Researcher: A tyrosine on a helix of the target lies amid aromatic and acidic side chains, at the site this binder is meant to cover. The target is an SRPBCC family protein from Agromyces: MTSDHHTAGGSRAVLVGSFELPLSRREAFRLFSARGEELWVPGWVPRFFVAGADDLEVGTVWQTSGDDGRPTTWVVLDCEAGVSARYARVAEGWTAGTVTVELADLADRCLVRVAYDLTALTTDAAADLDRFADGYADYLGEWRTTILDHLASGGAMPDPV

The starting design is a 63-residue helical minibinder: MSKIKKRIAEKAEELKKYGDYASRLFRFLLRRYERLKKNGASKPDLEKFERKIDKFLDSVEKR

The two are predicted to dock like this:
Amino acid sequence: MTSDHHTAGGSRAVLVGSFELPLSRREAFRLFSARGEELWVPGWVPRFFVAGADDLEVGTVWQTSGDDGRPTTWVVLDCEAGVSARYARVAEGWTAGTVTVELADLADRCLVRVAYDLTALTTDAAADLDRFADGYADYLGEWRTTILDHLASGGAMPDPV
Amino acid sequence: MSKIKKRIAEKAEELKKYGDYASRLFRFLLRRYERLKKNGASKPDLEKFERKIDKFLDSVEKR
Repeated sequence: MTSDHHTAGGSRAVLVGSFELPLSRREAFRLFSARGEELWVPGWVPRFFVAGADDLEVGTVWQTSGDDGRPTTWVVLDCEAGVSARYARVAEGWTAGTVTVELADLADRCLVRVAYDLTALTTDAAADLDRFADGYADYLGEWRTTILDHLASGGAMPDPV
Repeated sequence: MSKIKKRIAEKAEELKKYGDYASRLFRFLLRRYERLKKNGASKPDLEKFERKIDKFLDSVEKR
């Protein structure tokens, strides 16, 4: 609702939203790394090309298959453990840009801010991105709910940072 | 209700037809729907969520 982005003619969307988790930022941070997302993101299977790769080290690369079967390459661009991480995200032939996750403590919980900054590479991708922008708050709501469901079920948690 | 359930099942088979971001959101919604069913959610809660998925599918198909 609060986004004034332009995607069609301009082919770029900057989407920012936030939600809270009943965790400290140090407890929550690794949920937003490549290996941590395996715990809660459906269909997320990161493939690393270097044995023992650290998924929070700047320069680390992994690839996922998008839900439409499209190879998506990820690169860690910046990381301050427990505070923020920024990733390049390139969905082959579709979109390219960055995903940034920032965490801040709020008394007995943390605020998670998620920003997608994406450029569409085709007209069809621009339409897909427009719809993503329209539903972005709902999308982040699904992230929160999925993480909360994982916590409530006693699911495995990554180590705090 | 039955019509919405059938639509959800049909569109889950077509997941790859959607763009990258539409497909991602749908997969999240399908996961939550299946977890609600597995965890014994009440009929009203399941129906509310089914309507949420139905609205999402409407938005995808009107491009």

How do the two meet?

Modeller: The structures are predicted, and every effect I describe rests on a computed assessment of the interface, not a measurement. The binder's second helix makes most of the contacts. Near its start, Asp20 and Tyr21 meet the target's Arg89 and Asp128. In its middle, Leu25 and Phe28 rest against that target tyrosine, Tyr139, while arginines along its length face acidic target residues.

Researcher: How does the design with lysine in place of Phe28 stack up against the starting binder?

Modeller: Far behind it in predicted binding. Binder Phe28 nestles among the target's Trp40, Val41, Pro42, Tyr139 and Trp143, and with lysine there is no reliable placement of the binder. That largely nonpolar pocket probably suits an aromatic ring much better than a charge. Phe28 stays.

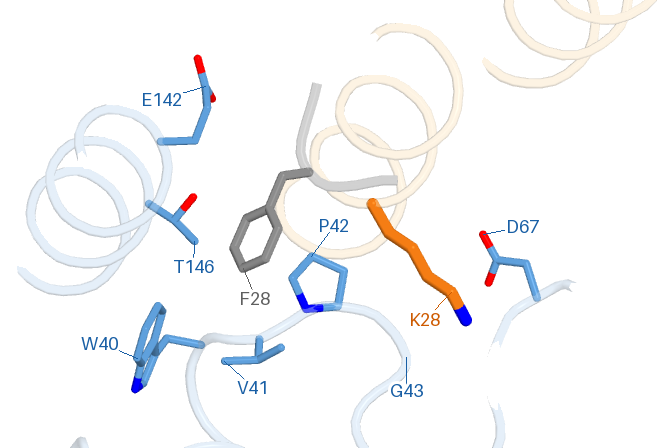
Lysine (orange) in place of Phe28 (gray), with target residues in blue, including Trp40, Val41 and Pro42. Only one of the repeated predictions is pictured each time, with dashes for its possible hydrogen bonds; a bond that most other predictions lack is treated as absent in the text.

Researcher: Is proline in place of Tyr21, together with alanine in place of Arg63, enhancing, neutral or detrimental for affinity?

Modeller: Detrimental, by prediction. Binder Tyr21 hydrogen-bonds to the target's Arg89 and Thr95, and through the backbone to Asp128, while the terminal Arg63 lies against target Arg131. How the variant docks is uncertain. Proline lacks an amide hydrogen and may disrupt that backbone bond, but the two mutations cannot be separated. Neither is kept.

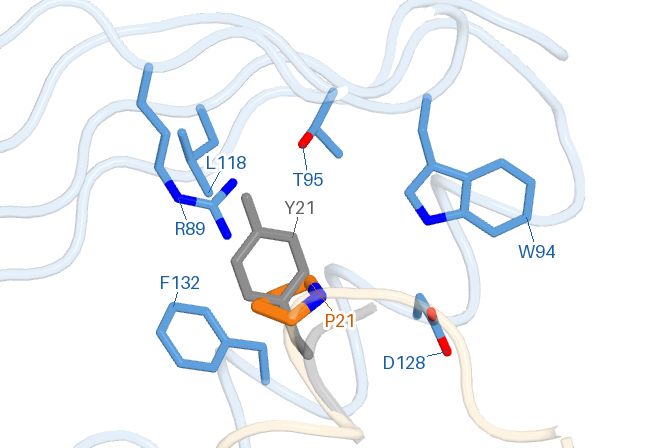
Proline in place of Tyr21, with target Arg89, Thr95, Asp128 and Phe132.

Researcher: Consider histidine in place of Arg31, on the second helix. Does it raise, lower or preserve binding?

Modeller: It raises predicted binding. The arginine touches target Pro42 and Thr146, whereas histidine keeps only Pro42. Elsewhere, binder Tyr21 gives up its hydrogen bonds to target Arg89 and Thr95 and settles against Arg131 and Tyr139. A compact ring may suit the proline's surface, though the contacts do not clearly explain the gain. This becomes the best design so far.

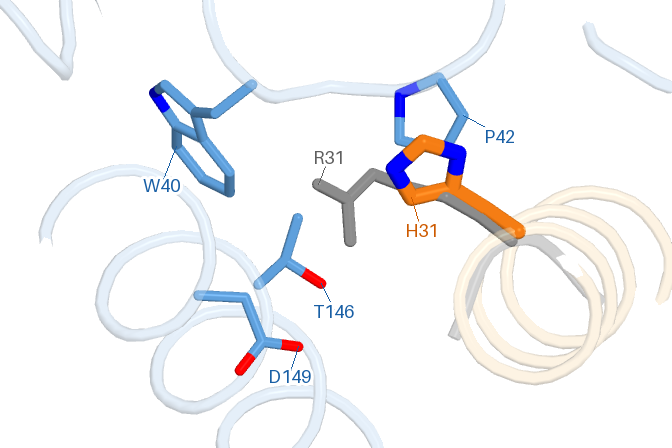
Histidine in place of Arg31, with target Trp40, Pro42 and Thr146.

Researcher: With asparagine in place of Asp20 and histidine in place of Arg32, is the binder worse than the best design so far?

Modeller: No, it is predicted to bind about the same. Asn20 trades a salt bridge with target Arg89 for hydrogen bonds to Arg89 and Asp68, removing a negative charge beside the latter. His32 likewise replaces a salt bridge to target Glu142 with a hydrogen bond. Lost attraction and relieved repulsion may cancel. The pair is not carried forward.

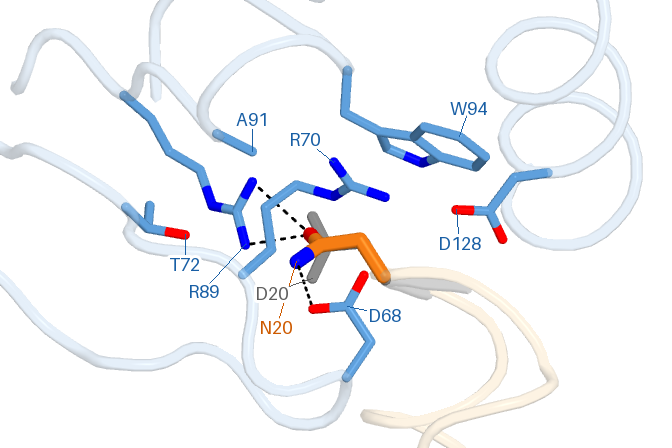
Asparagine in place of Asp20, with target Asp68, Arg89, Trp94 and Asp128.

Researcher: What happens to binding with histidine in place of Lys16 and methionine in place of Tyr21?

Modeller: It is predicted to go up. On the first helix, His16 only grazes target Asp68, which the lysine leans on. Met21 leaves the tyrosine's contacts with target Arg131 and Tyr139 and reaches Tyr116 and Leu118, keeping Phe132 and the backbone bond to Asp128. A flexible nonpolar chain plausibly fits that recess, but neither mutation can take the credit alone. Both enter the best design so far.

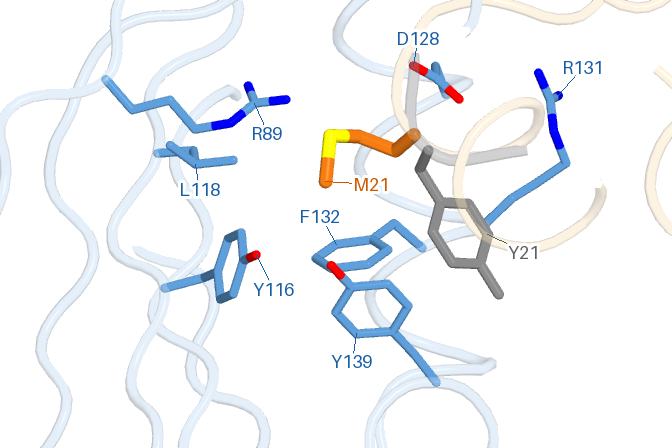
Methionine in place of Tyr21, with target Tyr116, Leu118, Asp128 and Phe132.

Researcher: How does phenylalanine in place of Leu15 compare with the best design so far?

Modeller: Roughly level in modelled binding. Either side chain on the first helix only skims target Asp67, so the larger ring seems to find little to grip. Leu15 stays.

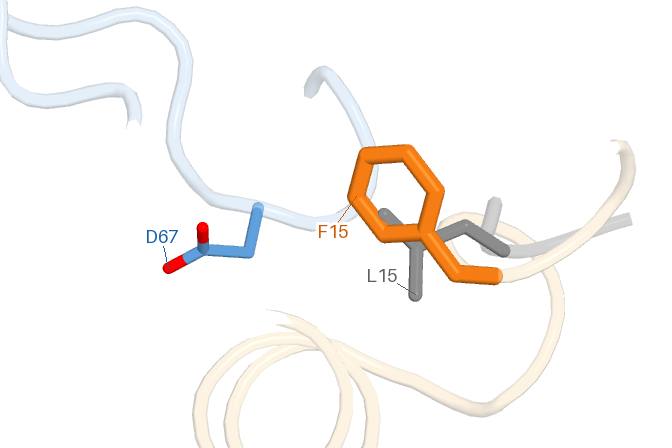
Phenylalanine in place of Leu15, with target Asp67.

Researcher: How would you classify the effect on affinity of arginine in place of Met21 plus tyrosine in place of Arg32?

Modeller: Strongly detrimental in the prediction, which yields no trustworthy arrangement of the complex. Arginine may bring a charge into the nonpolar recess by target Leu118 and Phe132, and tyrosine cannot reproduce the salt bridge to target Glu142. Either or both could be responsible, and both are dropped.

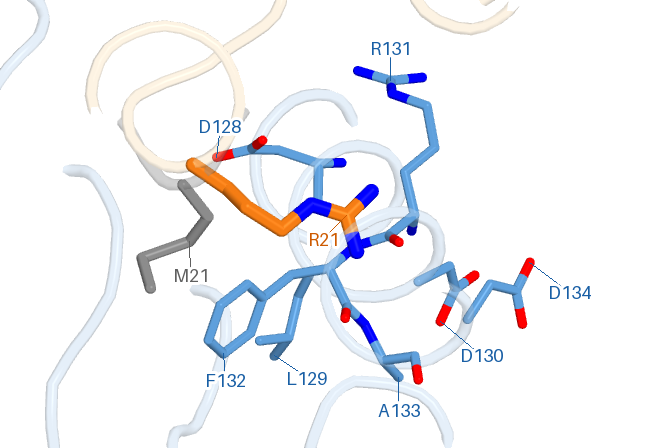
Arginine in place of Met21, laid onto the earlier design's pose, with target Asp128, Arg131 and Phe132.

Researcher: Take lysine in place of Ser59, on the third helix. Is binding raised, lowered or preserved?

Modeller: Preserved, as computed. Serine and lysine alike hardly reach target Arg131, which suggests the position is too peripheral for the added charge to matter. Ser59 remains.

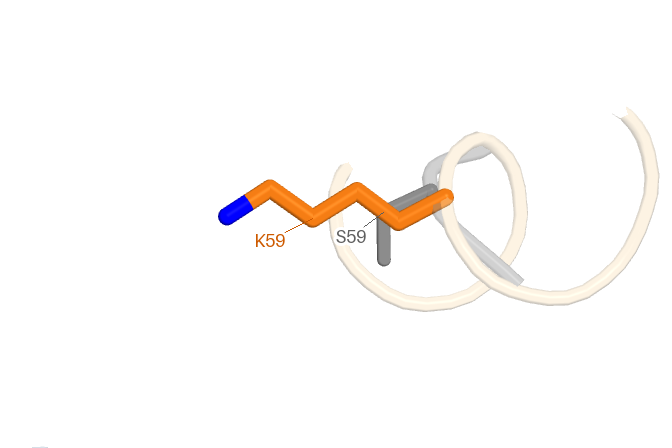
Lysine in place of Ser59, with no target residue near enough to be drawn.

Researcher: Does lysine in place of Arg27 make a worse binder than the best design so far?

Modeller: No, expected binding is about the same. From the second helix, lysine keeps the contact with target Pro42 and the salt bridge to Asp67, losing a hydrogen bond to that aspartate's backbone. The positive charge may matter more than which group carries it. Arg27 is retained.

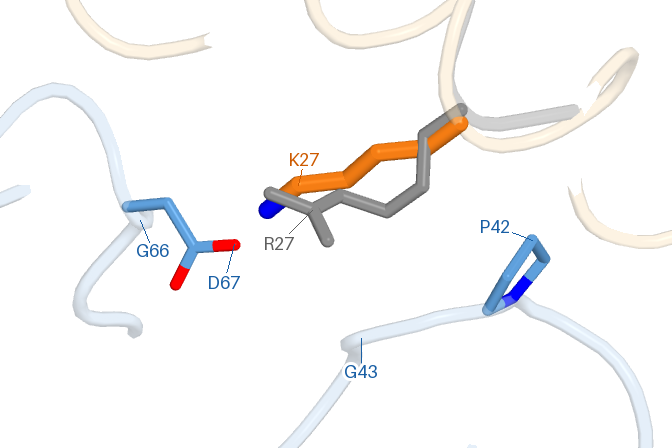
Lysine in place of Arg27, with target Pro42, Gly43 and Asp67.

Researcher: What does methionine in place of Leu25 do to binding?

Modeller: It likely goes up, according to the prediction. Leucine, midway along the second helix, touches only target Tyr139. Methionine keeps that contact and extends to Asp138 and Glu142, so its longer, unbranched chain probably covers more of the target's helix. Met25 joins His16, Met21 and His31 in the best design so far.

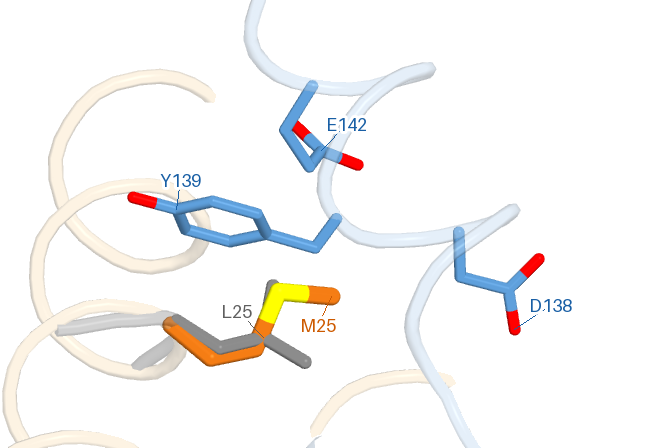
Methionine in place of Leu25, with target Asp138, Tyr139 and Glu142.

Researcher: Where does a design with tyrosine back in place of Met21 stand against that one?

Modeller: Roughly level on predicted binding. Tyrosine gives up target Tyr116 and Leu118 for Arg131 and Tyr139, while Phe132 and the backbone bond to Asp128 persist. Both arrangements appear workable, which cautions against crediting methionine alone for the earlier paired gain. Met21 stays.

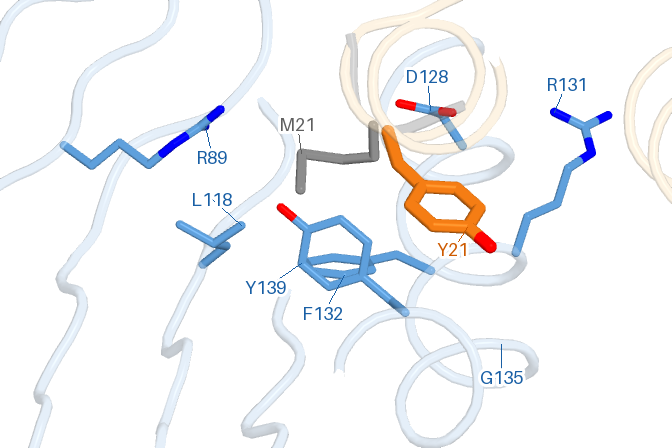
Tyrosine in place of Met21, with target Leu118, Arg131, Phe132 and Tyr139.

Researcher: Would you call asparagine in place of Arg35 enhancing, neutral or detrimental?

Modeller: Neutral for computed affinity. The arginine, late in the second helix, forms a salt bridge with target Asp149, which asparagine scarcely reaches. Ion pairs at an interface's rim compete with water, which may be why losing this one costs so little. The mutation is not adopted.

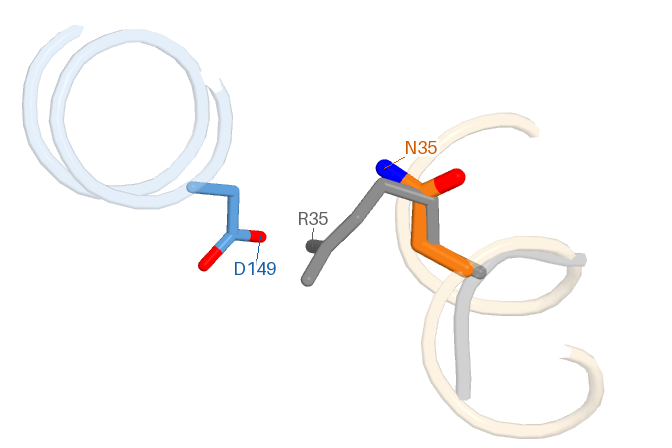
Asparagine in place of Arg35, with target Asp149.

Researcher: Consider tyrosine in place of Met21 along with asparagine in place of Arg32. Do they raise, lower or preserve binding?

Modeller: They preserve modelled binding. Tyr21 again lies against target Arg131, Phe132 and Tyr139. Asn32 loses the salt bridge to target Glu142 but hydrogen-bonds to it and to Thr146, and binder Lys52 now pairs with that glutamate, perhaps compensating. The best design so far is unchanged.

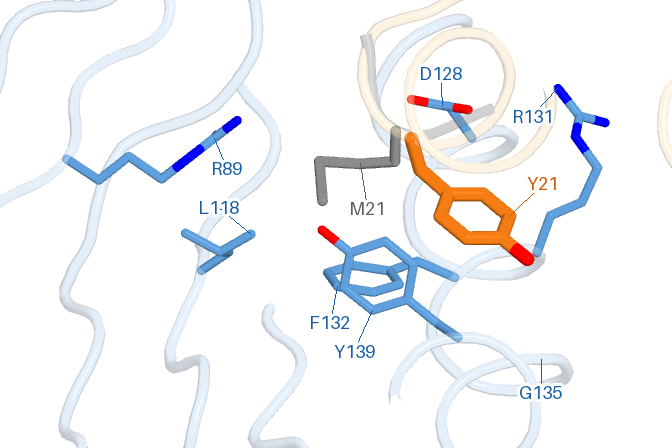
Tyrosine in place of Met21, with target Asp128, Arg131, Phe132 and Tyr139.

Researcher: Is the binder any worse with tyrosine in place of Arg63?

Modeller: No, it is expected to bind about as well. At the binder's tail, tyrosine still rests on target Arg131 and adds a hydrogen bond to Asp134. Chain ends tend to be mobile, so a bond there may be worth little. Arg63 stays.

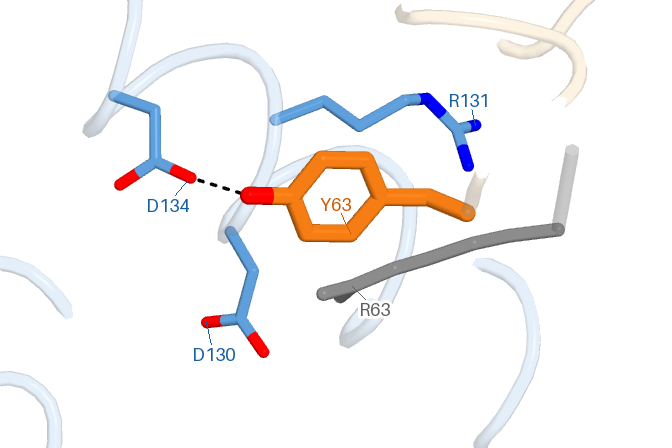
Tyrosine in place of Arg63, with target Asp130, Arg131 and Asp134.

Researcher: What happens to binding with alanine in place of Val60?

Modeller: It is predicted to stay put. Valine on the third helix presses against target Arg131, and the smaller alanine nearly loses touch. Binder Lys62 gains a backbone hydrogen bond to the same arginine, possibly making up the difference. Val60 is kept.

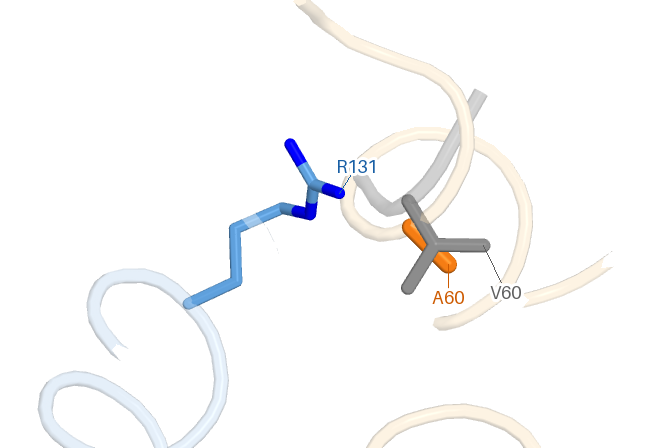
Alanine in place of Val60, with target Arg131.

Researcher: How does serine in place of Asp20 stack up against the best design so far?

Modeller: About even in computed binding. Serine loses the salt bridge to target Arg89 and the contact with Trp94, but also removes a negative charge near Asp67 and Asp68. The backbone bonds to target Asp68 and Asp128 survive, as they do with asparagine, so they may be what counts here. Asp20 remains.

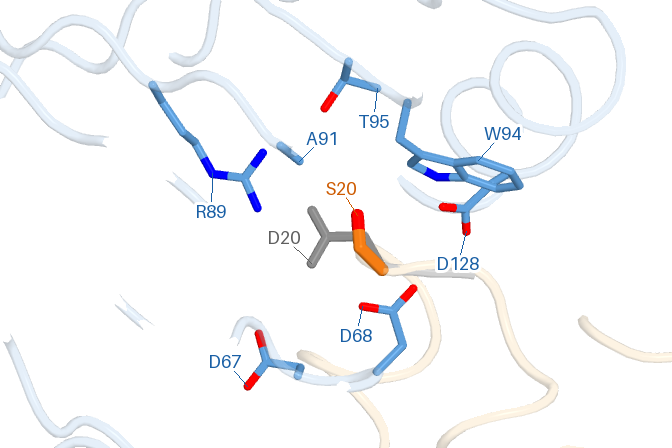
Serine in place of Asp20, with target Asp67, Asp68, Arg89 and Asp128.

Researcher: Is isoleucine in place of Ala22 enhancing, neutral or detrimental?

Modeller: Neutral for predicted affinity. Early in the second helix, isoleucine keeps alanine's backbone bond to target Asp128 and adds contact with Arg131. Neighbouring contacts shift, with binder Met25 exchanging target Asp138 for Phe132. The bulk seems to be accommodated without benefit, and Ala22 stays.

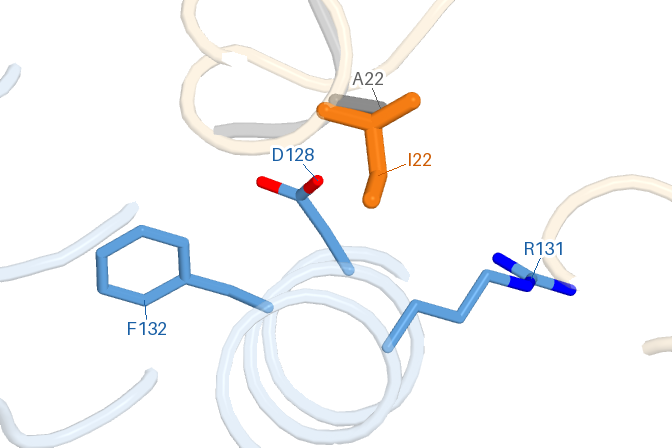
Isoleucine in place of Ala22, with target Asp128, Arg131 and Phe132.

Researcher: Does arginine in place of Lys52 raise, lower or preserve binding?

Modeller: It preserves it in the prediction. The lysine on the third helix only brushes target Glu142, whereas arginine forms a salt bridge with it. That glutamate already pairs with binder Arg32, so another partner may add little. Lys52 is retained.

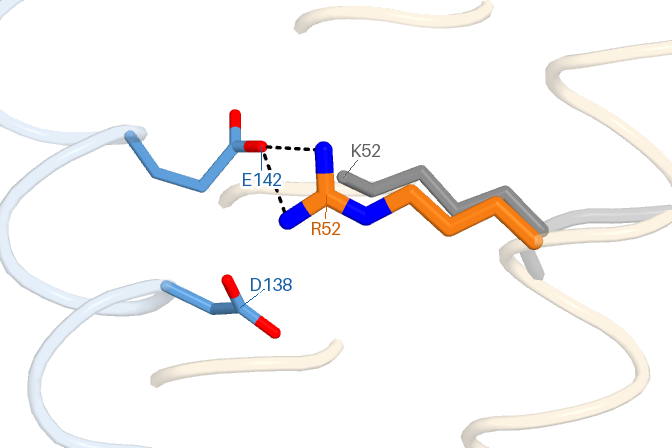
Arginine in place of Lys52, with target Asp138 and Glu142.

Researcher: Which design comes out best overall?

Modeller: The one with histidine in place of both Lys16 and Arg31, and methionine in place of both Tyr21 and Leu25. It is predicted to bind far better than the starting design, with a confidently modelled interface. Its sequence is: MSKIKKRIAEKAEELHKYGDMASRMFRFLLHRYERLKKNGASKPDLEKFERKIDKFLDSVEKR

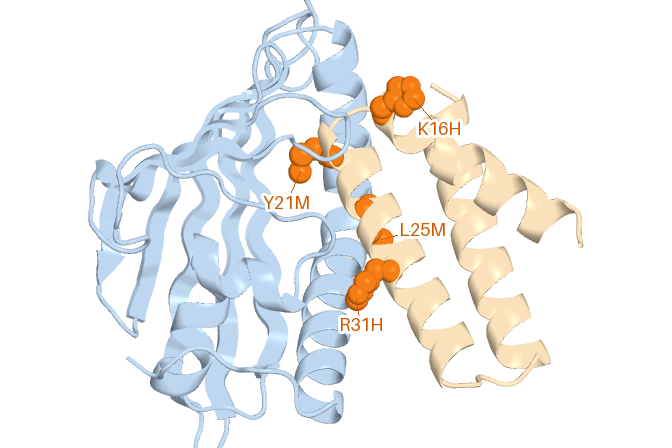
The whole final complex, with the target pale blue, the binder pale orange and the side chains that differ from the start as orange spheres.

Researcher: What does this target want from a binder?

Modeller: The predictions favor a helix with large, uncharged side chains at its core contacts. On the binder, that means phenylalanine at 28 for the pocket around target Trp40 and Trp143, methionine over leucine at 25 along target Tyr139, and methionine or tyrosine at 21 against target Phe132. They also prefer histidine to arginine at 31, beside target Pro42, while histidine at 16 is supported only as part of a pair.

Around that core, the favored designs keep backbone hydrogen bonds from binder positions 20 to 22 to target Asp128, a positive side chain at 27 for target Asp67, and a polar partner at 32 for target Glu142. Adding or removing peripheral salt bridges and hydrogen bonds makes little predicted difference. The clearest thing to avoid is lysine at 28. Proline or arginine at 21 and tyrosine at 32 are also suspect, though each appears only alongside another mutation.